An arginine stands out from a helix of small, greasy side chains on XerD, a site-specific tyrosine recombinase from Mycobacteriaceae. That helix formed the middle of the site addressed here by a 72-residue helical minibinder. Every structure and binding outcome below was predicted by a computer model, and none was measured.

Target sequence: MTTPSPLRSALDDQVQGYLDHLTIERGVAANTLSSYRRDLRRYAEHLTERGIHDLAEVVESDVSDFLIELRRGDPESGVAGLSAVSAARAVVAVRGLHRFATAEGMTELDAPAA

Starting binder sequence: SRSRRERMAAIFEILRPEFEENVEEILERLLAENGDSGLTVEELQEYIDRDFPPEHAREIREIVERFLRRRQ

Structure prediction before any mutation:
Amino acid sequence: MTTPSPLRSALDDQVQGYLDHLTIERGVAANTLSSYRRDLRRYAEHLTERGIHDLAEVVESDVSDFLIELRRGDPESGVAGLSAVSAARAVVAVRGLHRFATAEGMTELDAPAA
Amino acid sequence: SRSRRERMAAIFEILRPEFEENVEEILERLLAENGDSGLTVEELQEYIDRDFPPEHAREIREIVERFLRRRQ
């Protein structure tokens, strides 16, 4: 019921929650966690630049634009595009984040996937 | 206008095939550099596992096996 503090967005909390989940419940190694943190920071920055501060606000075009920018980069800000390996890794991180956030927000979904 | 659930499902529909496409691009490039006869499923898996957390190994192996079957 309470809103997040004005210094942190729901998006920031969601990303940190997923990283904590990976550490505590999945036992992900530190260097793997470092890679996920970097990839998710890139995604969170992309969303924030679009005025998105909660994963619930994300629509498919926000994701597809991110995927395009990942491979092409952003010449105006000096960001080089990622290799296919790095892009695939970023996709894995983003997919895991959204799956985690969906599971947290949908208490009845534990049953329907057969 | 769409519900939150429908938006999340649409996002997953984008992300799943995107991962497969990137893995397949890596495999195409690797085979182009090394020739088809020089690589096994295990060798392709090992190359890709170097860059991905081990929990993705089964998904990657399935992609590799499908990829090689299509090239027979």
């Amino acid at each position: 019921m309470t809103t997040p503090s004005p210094l942190r967005s729901a998006l920031d909390d969601q990303v940190q929650g997923y990283l904590d989940h990976l550490t505590i419940e999945r036992g992900v190694a530190a260097n793997t966690l470092s890679s996920y943190r970097r990839d998710l920071r890139r995604y969170a920055e992309h969303l924030t630049e679009r005025g998105i501060h909660d994963l619930a606000e994300v629509v498919e075009s926000d994701v597809s634009d991110f995927l395009i920018e990942l491979r092409r980069g952003d010449p105006e800000s000096g960001v080089a595009g990622l290799s296919a390996v790095s892009a695939a890794r970023a996709v894995v991180a983003v997919r895991g984040l959204h799956r985690f956030a969906t599971a947290e927000g949908m208490t009845e979904l534990d049953a329907p996937a057969a | 206008s769409r519900s939150r659930r429908e938006r999340m499902a649409a996002i997953f529909e984008i992300l799943r095939p995107e991962f497969e496409e990137n893995v397949e691009e890596i495999l195409e490039r690797l085979l182009a550099e090394n020739g088809d006869s020089g690589l096994t499923v295990e060798e392709l898996q090992e190359y890709i596992d170097r860059d991905f957390p081990p929990e993705h190994a089964r998904e990657i192996r399935e992609i590799v096996e499908r990829f090689l079957r299509r090239r027979q």

The arginine, the target's R95, began in a salt bridge with E59 of the binder's third helix. The binder's first helix ran across the target from V59 to A84. All mutations were made in the binder, each time on the best design so far.

## Design 1: I11T and I26E

Both isoleucines lay in the first helix, I11 against the target's V58, V59, V63 and H98, and I26 against its A84 and V85. The double mutant ranked far lower than the start and could not be placed reliably on the target. Polar side chains probably suited these nonpolar patches poorly, though either mutation could have been responsible.

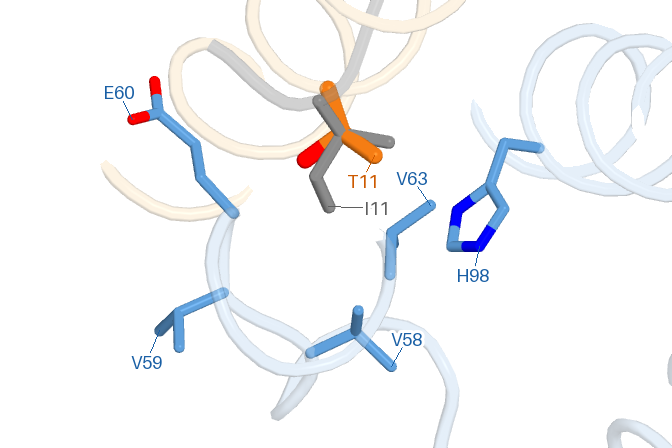
I11T near the target's V58, V59, V63 and H98, with the old side chain gray, the new one orange and target residues blue. Throughout, dashed lines are the polar contacts of just the one model drawn; some don't hold up in repeat predictions, and the text doesn't count them.

## Design 2: F52A and P53S

In the loop before the third helix, F52 touched the target's A88 and P53 its Y36. This design underperformed the start by a wide margin in silico, with no dependable binding mode. Removing a ring and a rigid proline together may have cost both contact surface and loop shape.

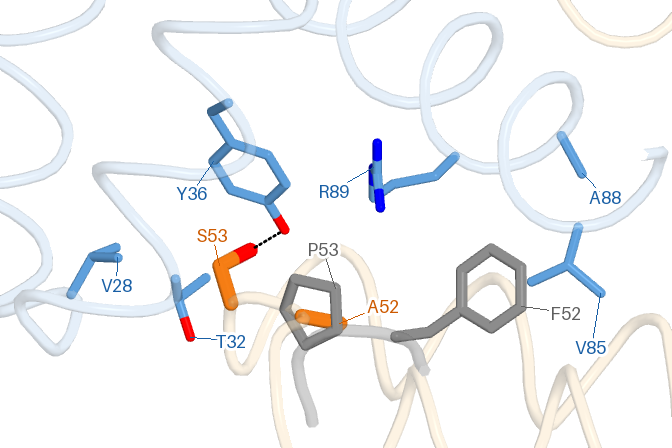
F52A and P53S with the target's Y36, V85, A88 and R89.

## Design 3: A10W

A10, in the first helix, rested against the target's E60. With tryptophan there, the ranking stayed about level. The ring lay on the target's V59 instead, and small gains elsewhere came with the loss of I11's contact to the target's V58. Bulk alone seemed to buy little, and the starting design stood.

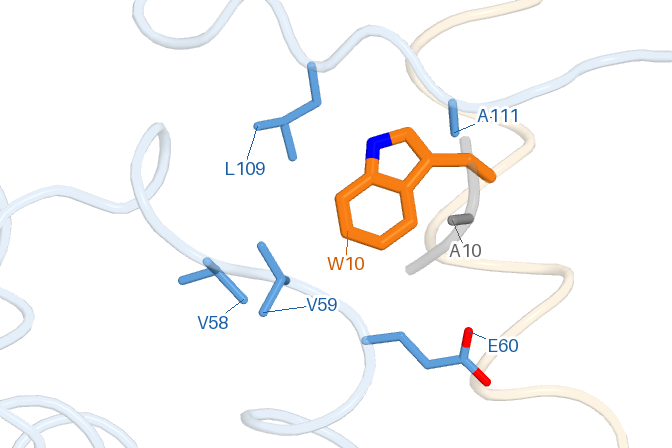
A10W beside the target's V58, V59 and E60.

## Design 4: E25M and E55V

E25 in the first helix touched the target's A84, while E55 in the third only grazed its R26. The pair ranked lower than the start. The model found no trustworthy arrangement for the complex, so contacts could not show which lost glutamate mattered.

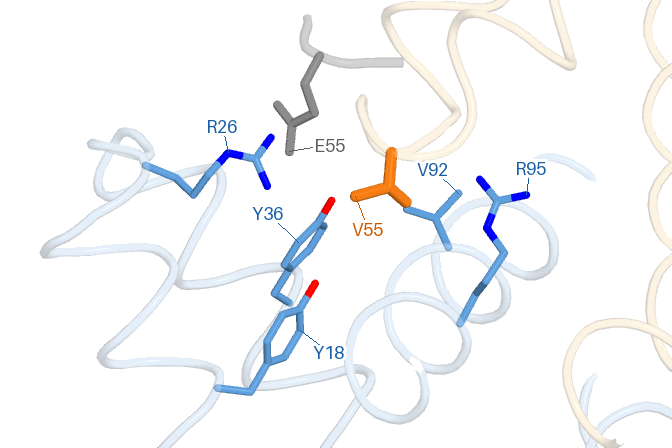
E55V, laid onto the earlier design's pose, with the target's R26, Y36, V92 and R95.

## Design 5: E25Y

This time E25, the neighbor of the target's A84, was mutated alone. Tyrosine underperformed in silico, again leaving the binder's position uncertain. Since both designs that put an uncharged, greasier residue here fell back, the glutamate's charge or polarity was probably useful.

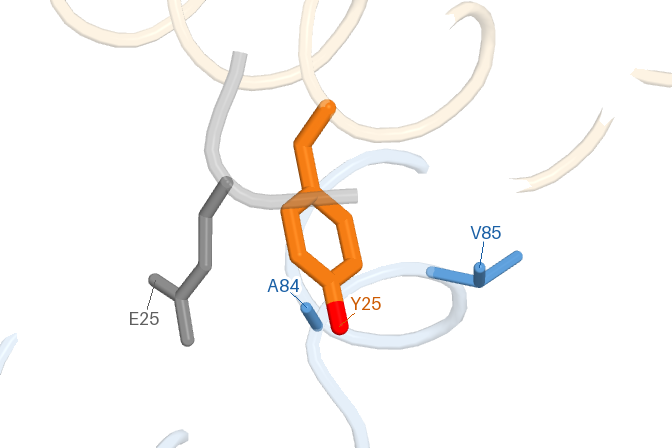
E25Y near the target's A84 and V85.

## Design 6: A10R

The alanine next to the target's E60 became an arginine. This design outperformed the start in silico and became the best so far. R10 kept the contact with E60 and added a salt bridge to it, suggesting that complementary charge offered what tryptophan's size had not. Elsewhere, the binder's E55 formed a salt bridge with the target's R26, and I11 slipped off the target's H98.

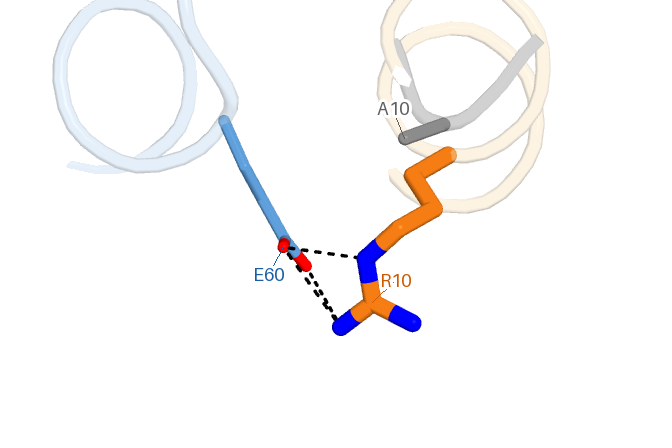
A10R with the target's E60.

## Design 7: P17R

P17 sat within the first helix and had no consistent contact with the target. Arginine in its place ranked far higher, and was carried forward with A10R.

R17 made no lasting contact either, but the binder's M8 now reached the target's H98, and N22 its A84. Proline lacks the backbone amide hydrogen that helices use for hydrogen bonding, so its removal plausibly let this helix settle better along the site.

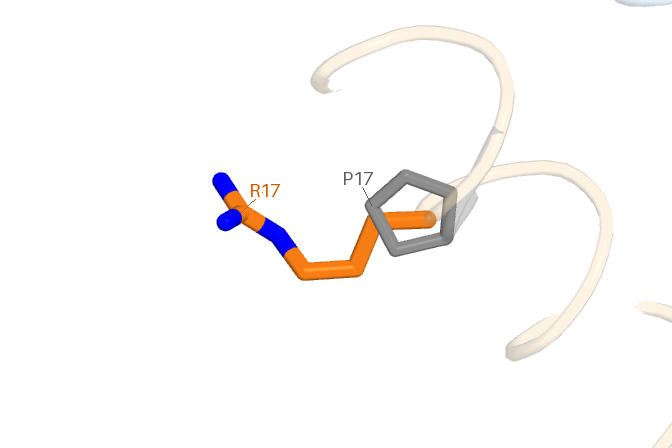
P17R, with no target residue close enough to be drawn.

## Design 8: E18L

E18, in the first helix, lay against the target's L67 and V91. Leucine ranked about the same as the best design so far and was not kept. It touched only L67, while the binder's L15 lost that residue and M8 lost the target's H98. A greasier side chain apparently brought no net gain in packing.

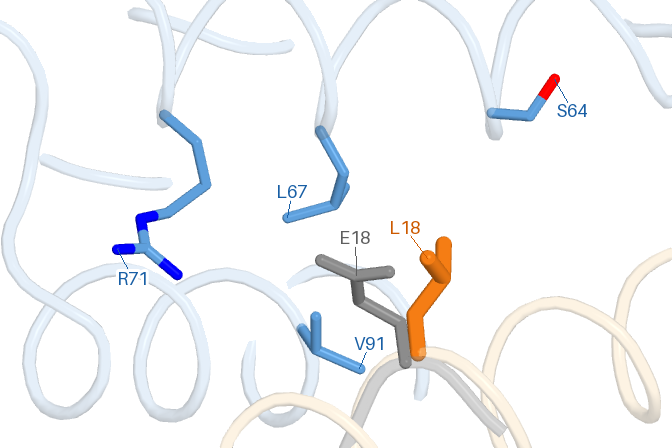
E18L among the target's S64, L67, R71 and V91.

## Design 9: I14D

I14, one helical turn from R10, also touched the target's E60. Aspartate made little difference to the ranking and was dropped. It stayed against E60, bringing like charges together, and the contacts did not explain why this went unpenalized.

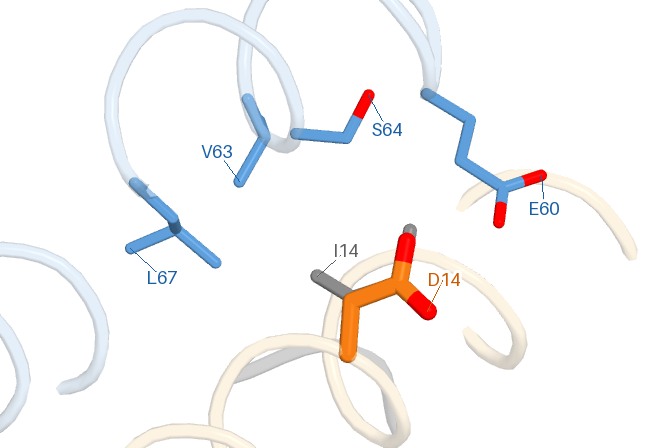
I14D with the target's E60, V63, S64 and L67.

## Design 10: F19Y

The ring of F19, in the first helix, covered the target's A88 and V92. Adding a hydroxyl made the design rank lower. Y19 retained those contacts and even reached the target's V91, but a polar group pays to shed its water, and this nonpolar surface probably offered nothing in return.

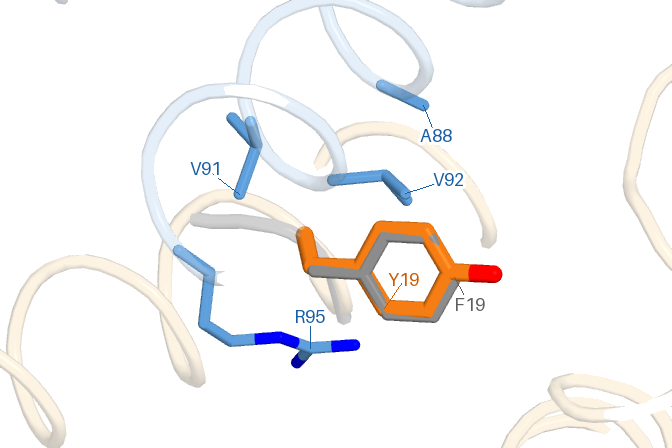
F19Y facing the target's A88, V91, V92 and R95.

## Design 11: D51E

D51, at the end of the second helix, touched the target's V85 and R89, engaging the arginine through a salt bridge and a backbone hydrogen bond. Glutamate performed comparably in silico and was not adopted. It kept V85 and the salt bridge but lost the hydrogen bond and close packing with R89, while M8 gained the target's L109. The longer acid seemed to be an even trade.

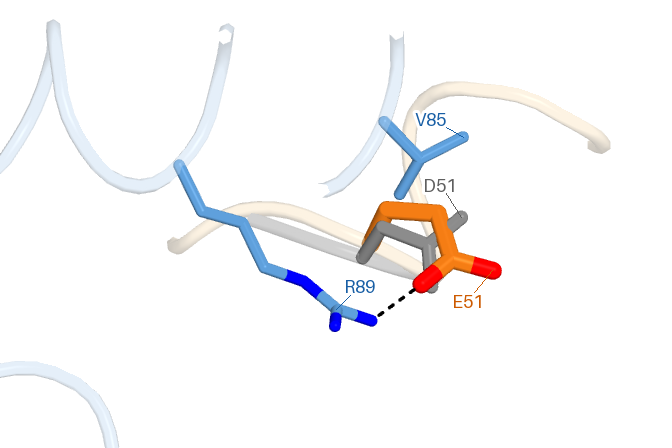
D51E beside the target's V85 and R89.

## Design 12: F12A and E59F

F12, in the first helix, lay against the target's R95, H98 and R99, and E59 held the salt bridge to R95. In silico, the design underperformed heavily. A12 only brushed R95, F59 found no stable partner, and the binder's H56 lost a hydrogen bond to R95. Stripping away so much of the arginine's surroundings likely caused the drop, although the mutations could not be judged separately.

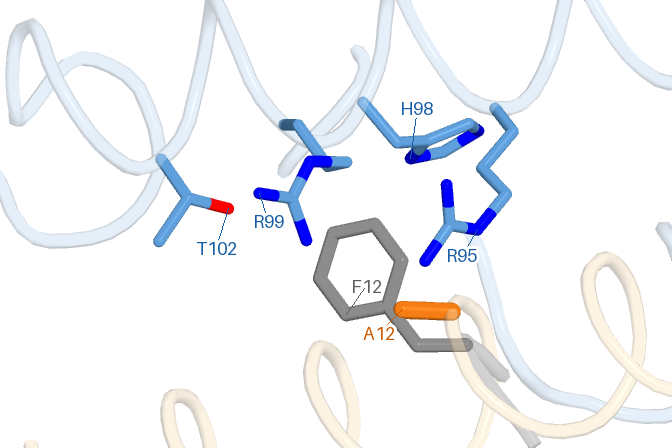
F12A with the target's R95, H98, R99 and T102.

## Design 13: R7H and E55V

R7, early in the first helix, hydrogen-bonded to the backbone of the target's A56 and V58 and touched its V59; E55 paired with its R26. The ranking hardly moved, and neither mutation was kept. H7 made only glancing contact and V55 none that persisted, while the binder's R4 met the target's E108. The lost polar links appeared dispensable here, which also pointed toward E25M as the liability in design 4.

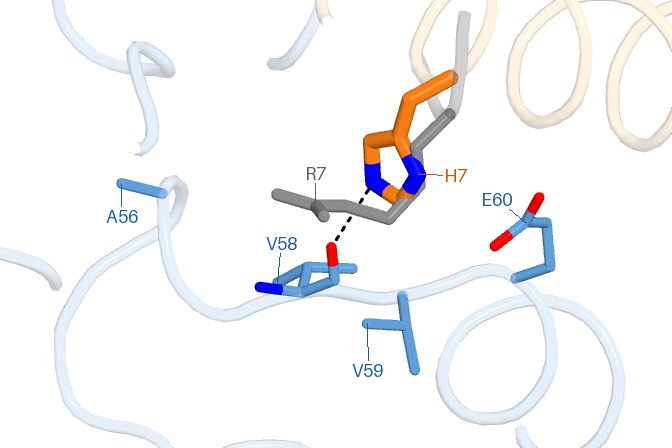
R7H near the target's A56, V58, V59 and E60.

## Design 14: R16K

R16, in the first helix, just skimmed the target's R95. Lysine ranked on a par with it, leaving the best design so far unchanged. The charge and the faint contact both remained, so there was presumably little to gain or lose.

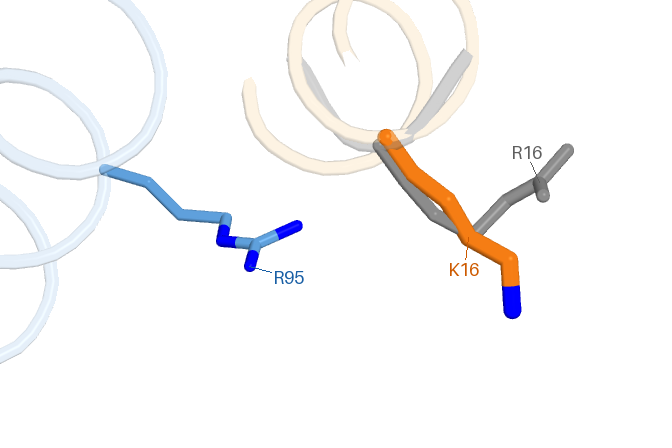
R16K with the target's R95.

## Design 15: N22M

N22, in the first helix, hydrogen-bonded to the target's R71 and touched its A84 and A88. The methionine design ranked no higher or lower to speak of and was set aside. M22 spread over the target's R71, A87, A88 and V91, but the hydrogen bond vanished, L15 lost the target's L67 and E18 its V91. These changes may have canceled out.

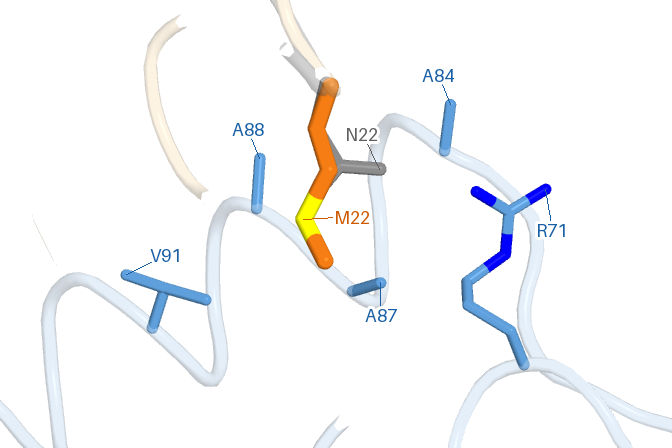
N22M among the target's R71, A84, A87, A88 and V91.

## Design 16: D51F and E55W

Aromatic residues replaced D51 and E55, which formed salt bridges with the target's R89 and R26, respectively. The result outperformed the best design so far in silico, and both mutations were carried forward.

F51 lay against the target's V85 and R89 and preserved the backbone hydrogen bond, while W55 lay against its R26 and V28. Rings can cover an arginine's flat head and aliphatic stem, which may have outweighed the lost salt bridges and H56's lost hydrogen bond to the target's R95. Neither mutation was tested alone, so the credit belonged to the pair.

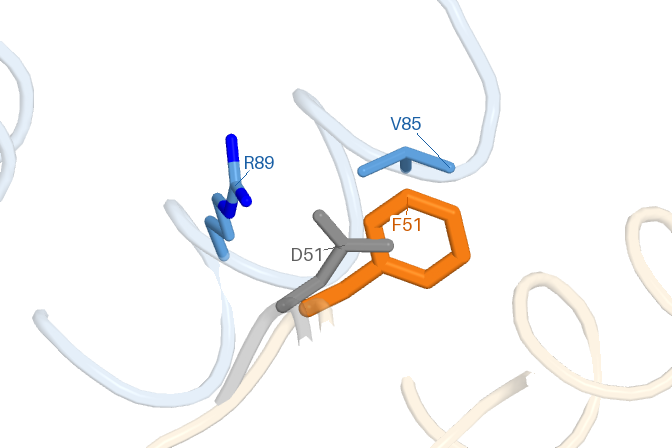
D51F with the target's V85 and R89.

## Design 17: I14M

I14, still touching the target's E60, was changed to methionine. The ranking was essentially unchanged, and isoleucine stayed. M14 extended to the target's V63, S64 and L67 without evident benefit. Together with the aspartate result, this suggested a tolerant position.

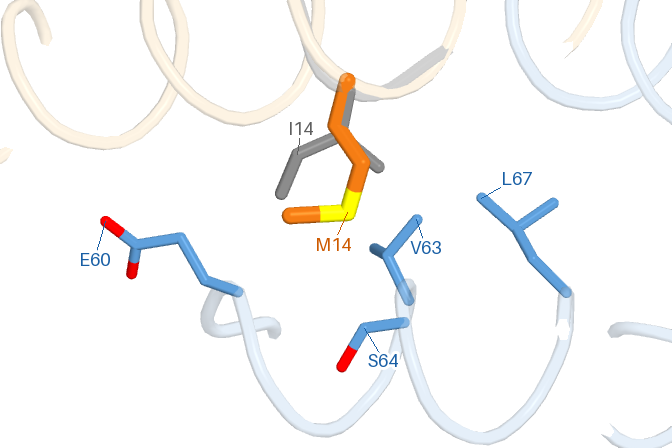
I14M with the target's E60, V63, S64 and L67.

## What the target wants

Design 16 was the best overall, carrying A10R, P17R, D51F and E55W. It ranked far higher than the start, with a confidently predicted interface.

Final binder sequence: SRSRRERMARIFEILRREFEENVEEILERLLAENGDSGLTVEELQEYIDRFFPPWHAREIREIVERFLRRRQ

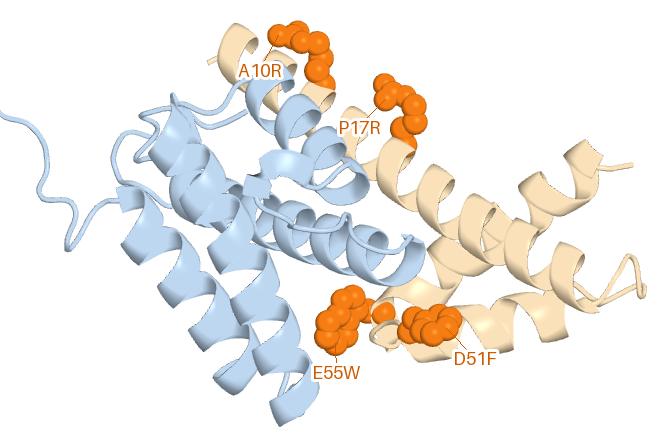
The final complex, with the target pale blue, the binder pale orange and side chains that differ from the start as orange spheres.

The predictions favored a first helix with no proline at position 17 and a nonpolar face built from I11, F12, L15, F19 and I26. Phenylalanine suited the target's A88 and V92 better than tyrosine. The support for I11 and I26, for the loop's F52 and P53, and for F12 and E59 around the target's R95 came from paired mutations, so each pair is best kept intact.

Around that face, the predictions favored arginine at binder position 10 opposite the target's E60, and glutamate at 25, which bridged to the target's R71 in the final model. They also preferred aromatic residues jointly at 51 and 55, against the target's R89 and R26. Binder positions 7, 14, 16, 18 and 22 tolerated the substitutions tried without gaining from them. The changes to avoid, on these predictions, were making the nonpolar face polar, trimming the loop, replacing E25 with a greasy residue and leaving the target's R95 without its partners.